The target is a bacterial four-helix bundle protein.

Target sequence: MEFVLDLYDITKTFPAEEKFVLIPQMRRSVISIPSNIAEGAGRKTKKEFANFLHVAQGSLSELDTQLQIALQLKYVDTDLCNKLNTTMERIDKILTGLIRNQRKDEQ

Starting binder, a 63-residue minibinder: SSKEEEKEFIKSWLDGLPSIVLKYIEENFGDDDDDDIVKFLERQVDELFKDLYKLLVAILVNL

Modelled complex:
Amino acid sequence: MEFVLDLYDITKTFPAEEKFVLIPQMRRSVISIPSNIAEGAGRKTKKEFANFLHVAQGSLSELDTQLQIALQLKYVDTDLCNKLNTTMERIDKILTGLIRNQRKDEQ
Amino acid sequence: SSKEEEKEFIKSWLDGLPSIVLKYIEENFGDDDDDDIVKFLERQVDELFKDLYKLLVAILVNL
């Protein structure tokens, strides 16, 4: 209980402390993308691979949300955000294609 | 610098991952007559990890 109150006191000192919360979340999200792709490819069934690719897509979506927050908080500028969005869109398109190739019976 | 060491760590980490995915593609599609599908998927994996490297550096090193 008192830990949560202490955390709030620390985070009230702006604005570097707001980066301290958001940036680690973005780092965890971005690391999980390749980690889940590799985990899925280490499994032996197409169904398991597709499931892990979906998890990687979820992490990409989480990172996209965190990037939009970072833009609003001025941690990134518009040019960097646009560049990362383009890269993330290409990654998402490739993941979607890989999932579709693993689930040939999807409608 | 410290940033260059971080980039080298990311590169080293990612260099091991594409081979796992490429092996999966070879094992699951390599016996098919459609060699064009295998080459396409392998190219997509190469592009995927190039883009992942850019994204990782941007978030882990430069942000």

The site is largely helical. One side runs from target I23 through V30, I31 and P34 to A41, followed by K44, T45 and K46. The other includes target T87, R90, I91, I94 and L95, and ends at N101 and Q102. The binder covers it with two helices, and every mutation below is in the binder. All structures and outcomes are computed predictions, untested by experiment.

## Variant 1

Predicted affinity for L to H at position 14 with K to I at position 54: essentially unaltered. I54 removes a positive charge near target R90 and touches target T87, while H14 loses the leucine's contact with target P34. The effects may cancel, or both may be small. The starting design remains the running best.

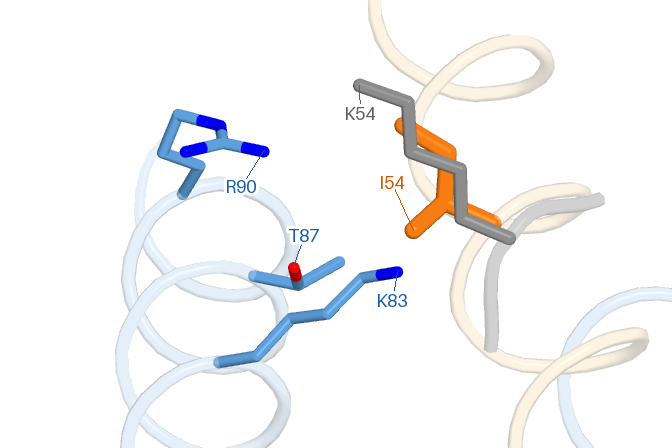
K to I at position 54 near target T87 and R90, with the old side chain gray, the new one orange and target residues blue. Each close-up shows one of several predicted models, with close polar atoms joined by dashes; the text follows the consensus of the predictions, so the two can differ.

## Variant 2

The modeled complex suggests that S to R at position 2 with N to V at position 28 tightens binding. Position 2 makes no lasting contact either way. N28 only grazes target K46, whereas V28 rests against it, and binder Y24 gains contacts with target K44 and T45. Closer packing around this loop is a plausible cause, though neither mutation is tested alone. Both are carried forward as the running best.

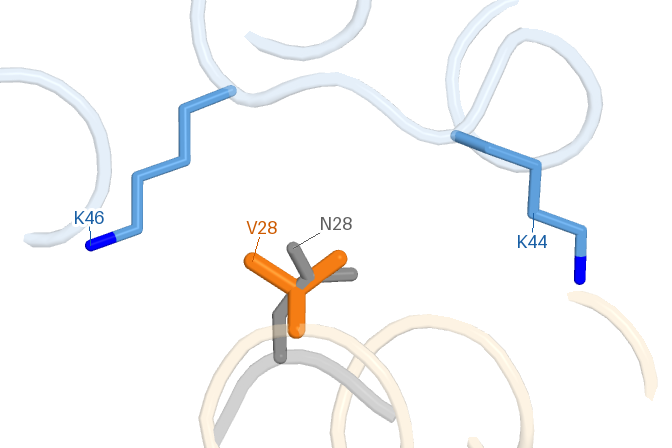
N to V at position 28, beside target K44 and K46.

## Variant 3

With V to M at position 21, F to V at 49, A to R at 58 and L to D at 60, the binder is expected to bind far less strongly. No reliable complex emerges. Previously, V21 met target A41, F49 met target I37, and L60 lay across target R27, V30 and I31. A charge on that mostly nonpolar patch may be costly, but the other mutations could contribute.

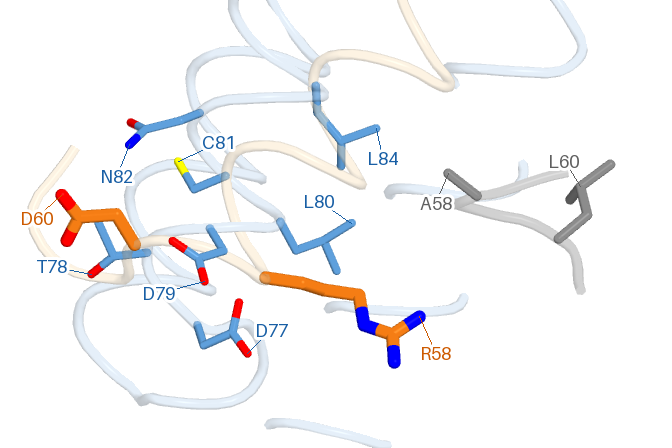
L to D at position 60 and A to R at 58, overlaid on the earlier pose, with target L80 and L84 among the residues drawn.

## Variant 4

The predicted effect of W to S at position 13 with L to F at position 17 is that binding gets neither stronger nor weaker. Serine gives up the tryptophan's contacts with target I31 and P34. F17 keeps P34 and reaches target A38, perhaps compensating. Neither is retained.

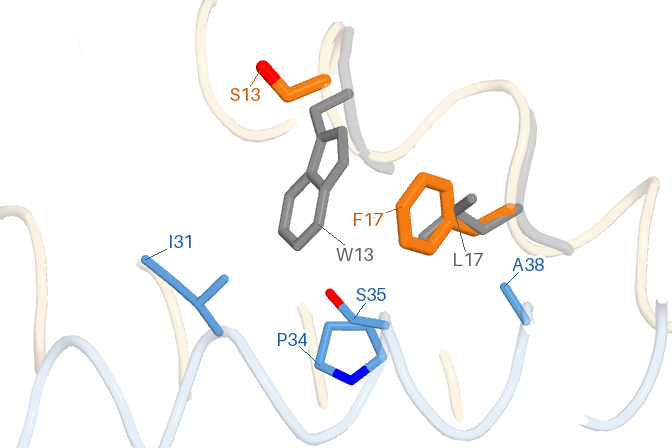
L to F at position 17 and W to S at 13, facing target I31, P34 and A38.

## Variant 5

Flagging L to I at position 14, L to F at 41, L to M at 56 and L to E at 60: predicted to be looser than the running best. E60 forms a salt bridge with target R27 but abandons target V30 and I31. Binder I59 loses target M26 and R27, and I14 loses target P34, while F41 and M56 keep their partners. The ion pair seemingly cannot repay the lost nonpolar contact.

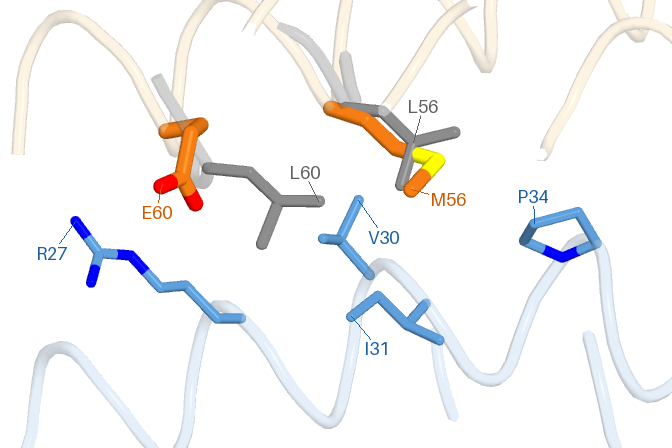
L to M at position 56 and L to E at 60, near target R27, V30 and I31.

## Variant 6

Predicted affinity for L to F at position 17 with L to G at position 41: about unchanged. F17 again adds target A38, while glycine has no side chain to meet target N101. That contact appears dispensable, at least alongside F17. The running best stands.

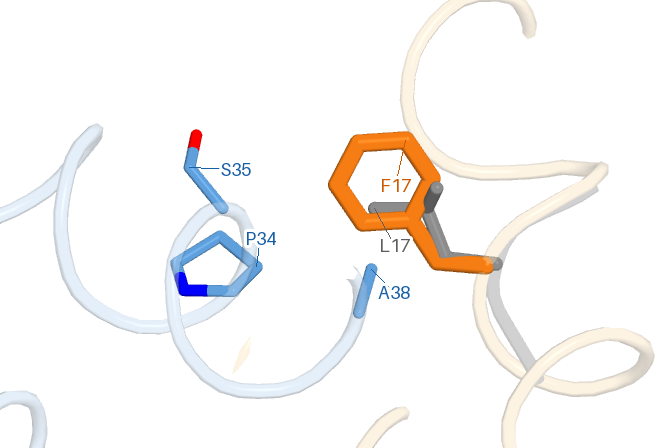
L to F at position 17, beside target P34 and A38.

## Variant 7

The modeled complex suggests that W to T at position 13, L to N at 41, Q to M at 44 and D to L at 51 together loosen binding. M44 makes fuller contact with target I94, and L51 keeps target T87, R90 and I91 without the salt bridge to R90. N41 only brushes target N101. Binder positions 13, 17 and 21 all lose contacts along target I31 to A41, so a looser first helix may be responsible.

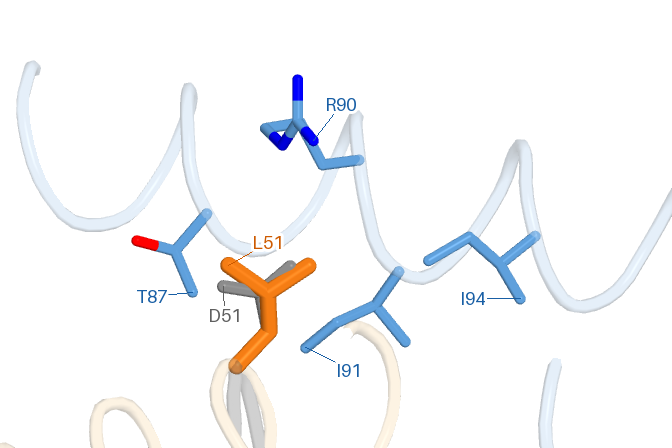
D to L at position 51, among target T87, R90, I91 and I94.

## Variant 8

With Y to N at position 24, E to Q at 47, I to L at 59 and L to S at 60, the binder should bind far less strongly in the model. Y24 spans target A41, K44, T45, F49 and Q102, hydrogen bonding to the last. The smaller asparagine keeps only A41 from that set, although it adds backbone hydrogen bonds. S60 leaves the interface and L59 loses target M26 and R27. Q47 settles against target I94, apparently too little to offset two thinned patches.

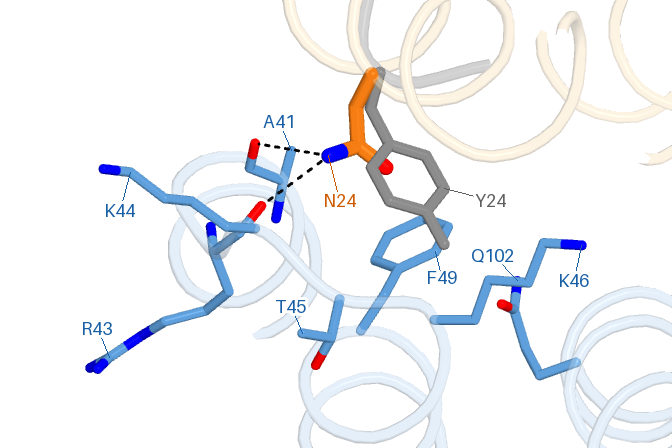
Y to N at position 24, surrounded by target A41, K44, F49 and Q102.

## Variant 9

The predicted effect of V to P at position 21 with D to E at position 51 is that binding gets much weaker, and the binder cannot be placed with confidence. Proline lacks the backbone hydrogen a helix needs and may distort the segment meeting target A41. Glutamate keeps the charge that paired with target R90, but its extra length could also matter.

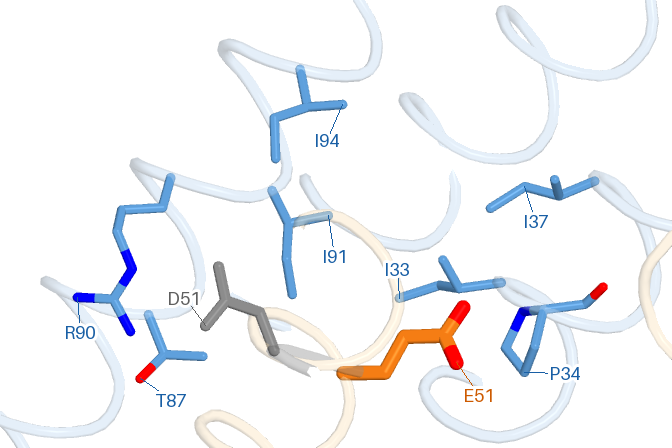
D to E at position 51, overlaid on the earlier pose near target R90 and I91.

## Variant 10

Flagging E to K at position 27, F to Y at 29, L to I at 48 and L to A at 63: computed to be much looser than the running best. K27 forfeits a salt bridge with target K44, binder Y24 loses target K44 and T45, and A63 no longer reaches target I23 and M26. Y29 adds a hydrogen bond to the backbone of target N101. I48 keeps target I91, I94 and L95, though its branched shape may fit differently. No single cause stands out.

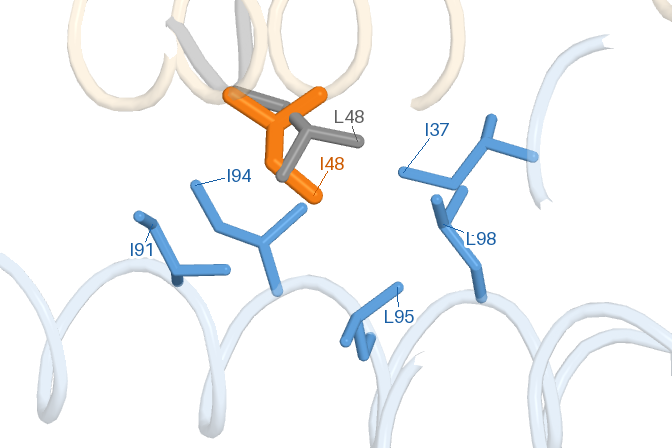
L to I at position 48, against target I91, I94 and L95.

## Variant 11

Predicted affinity for E to D at position 27 with D to L at position 51: effectively unaltered. The shorter D27 misses target K44. L51 keeps the aspartate's neighbors, while binder E47 takes over the salt bridge to target R90. Neither original ion pair seems essential. The variant is not adopted.

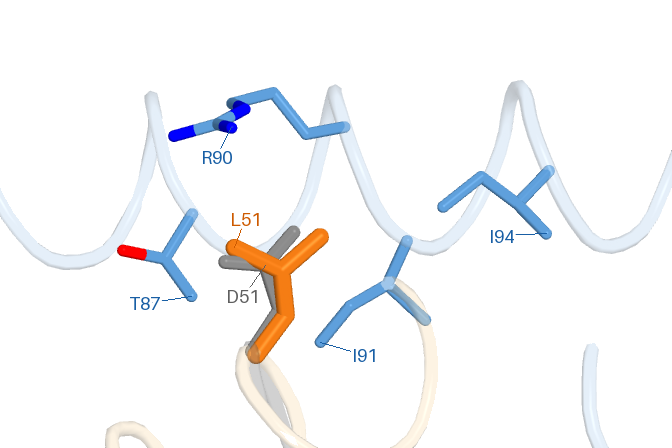
D to L at position 51, facing target T87, R90 and I91.

## Variant 12

The modeled complex suggests that E to D at position 27, L to A at 52 and 55, and L to I at 63 greatly loosen binding, leaving no dependable pose. L52 had covered target I33, P34 and I91, and L55 target V30, L63, M88 and I91. Each links the two sides of the site, so alanines plausibly hollow out the interface's center.

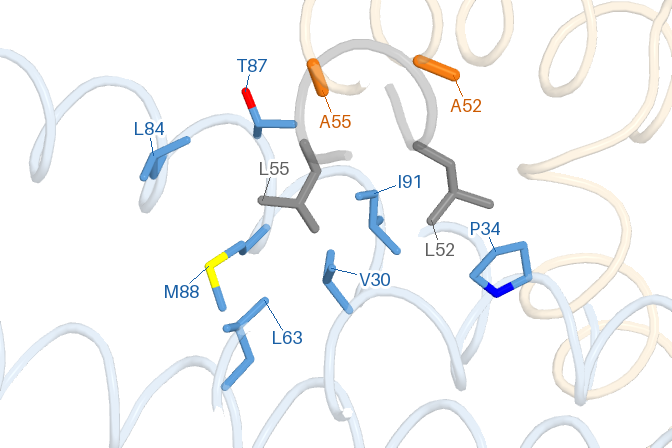
L to A at positions 52 and 55, overlaid on the earlier pose by target V30, P34, M88 and I91.

## Variant 13

With E to Q at position 6, K to Q at 23, D to L at 51 and L to M at 56, the binder is expected to bind more strongly. Q23 removes a positive charge beside target K44. L51 offers a nonpolar surface to target T87, I91 and the stem of R90. M56 keeps target I31 but loses V30, and position 6 makes no stable contact. Relief of repulsion may help, since L51 brought no net gain in variants 7 and 11, but nothing isolates it. All four enter the new running best.

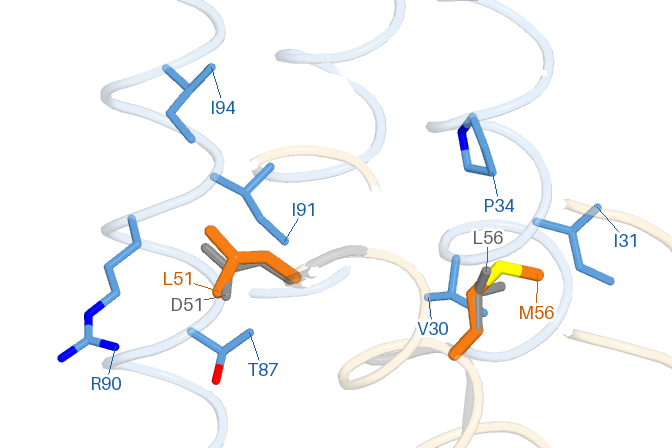
D to L at position 51 and L to M at 56, with target I31, T87, R90 and I91.

## Variant 14

The predicted effect of L to A at position 17 with L to N at position 41 is that binding gets weaker. L17 lies against target P34 and A38, whereas alanine only skims A38. N41 hydrogen bonds to target N101. Since glycine was tolerated at 41, the lost bulk at 17 is a reasonable suspect, although N41 also appeared in variant 7.

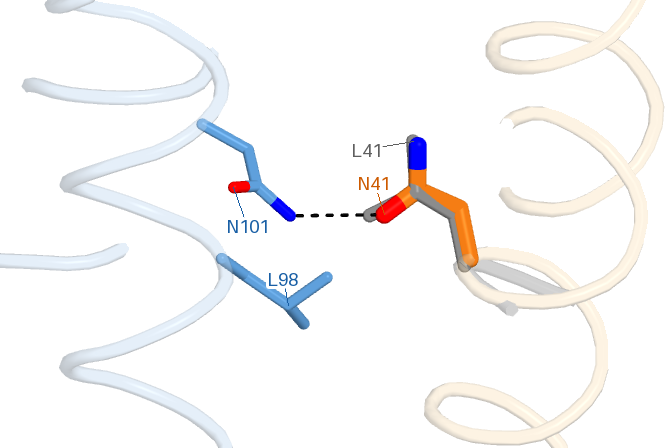
L to N at position 41, near target L98 and N101.

## Variant 15

Flagging E to D at position 27 with A to P at position 58: expected to be indistinguishable from the running best, which is kept. Here D27 retains the salt bridge to target K44, and P58 sits closer against target L84. Proline may be tolerated because it falls late in the helix.

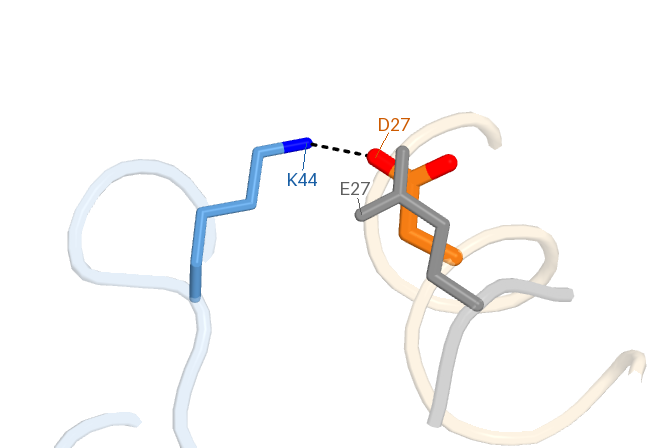
E to D at position 27, beside target K44.

## Variant 16

Predicted affinity for W to E at position 13, V to A at 21, I to V at 25 and E to D at 27: severely compromised, with no trustworthy complex. Glutamate brings charge to the position facing nonpolar target I31 and P34, and alanine shrinks the side chain that met target A41 and F49. I25 had no persistent target contact but could support the fold.

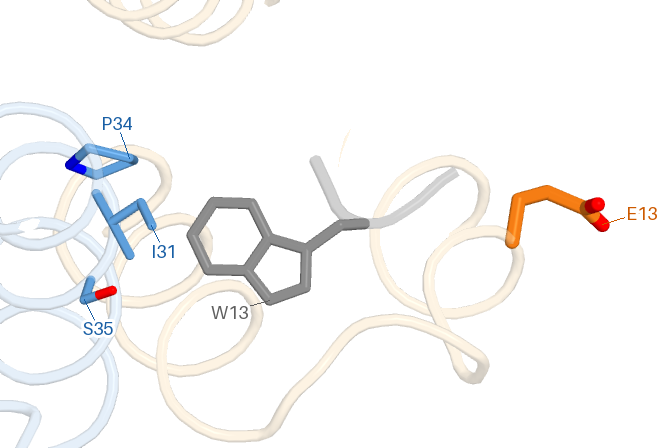
W to E at position 13, overlaid on the earlier pose near target I31 and P34.

## Variant 17

The modeled complex suggests that D to E at position 32 with Q to M at position 44 sharply loosens binding, and the placement becomes uncertain. D32 had no regular target partner, Q44 only grazed target I94, and M44 allowed a defined pose in variant 7. The contacts do not explain this result.

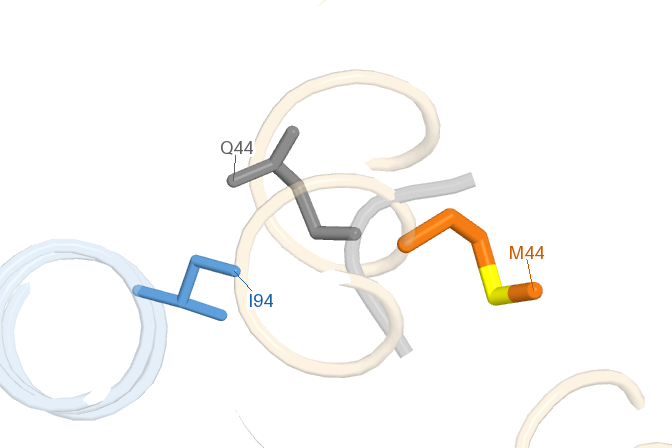
Q to M at position 44, overlaid on the earlier pose beside target I94.

## Variant 18

With L to T at position 41 and L to Y at position 51, the binder is expected to bind less strongly. T41 only brushes target L98 and N101. Y51 keeps the leucine's partners and adds target I94, which binder E47 loses. The ring may crowd this spot, though threonine could share the blame.

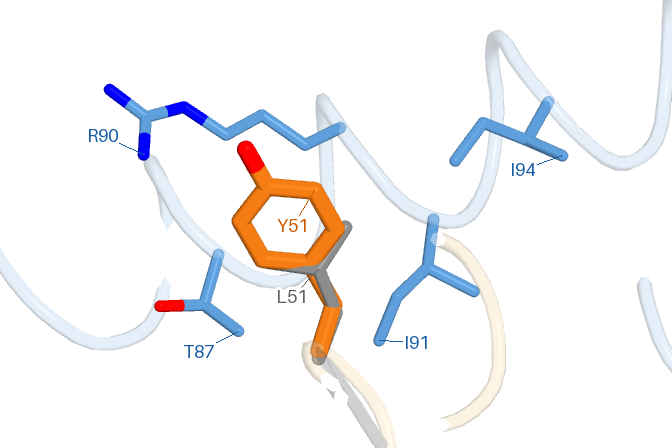
L to Y at position 51, among target T87, R90, I91 and I94.

## Final design and target preferences

The best design overall is variant 13, which includes the mutations of variant 2. It has a confidently modeled interface and is predicted to bind more tightly than the start.

Final sequence: SRKEEQKEFIKSWLDGLPSIVLQYIEEVFGDDDDDDIVKFLERQVDELFKLLYKLMVAILVNL

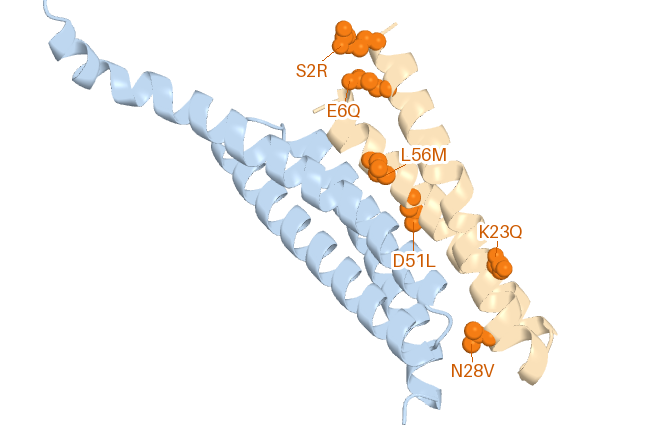
The final complex, with the target pale blue, the binder pale orange and side chains differing from the start as orange spheres.

The predictions favor a continuous nonpolar face on the binder's second helix. Leucines at 48, 52 and 55 cover the center around target I91, while I59 and L60 cover target M26 to I31. Position 51 accepts leucine in place of a salt bridge. On the first helix, they favor leucine or phenylalanine at 17 over target P34, valine at 21 and tyrosine at 24. Near target K44 and K46, neutral Q23 and nonpolar V28 accompany the gains.

The predictions argue against shrinking positions 17, 24, 52 and 55, placing polar or acidic residues at 60, or replacing V21. Added hydrogen bonds and salt bridges do not rescue variants that lose broad packing. Because every variant combines mutations, these preferences for individual positions remain inferences.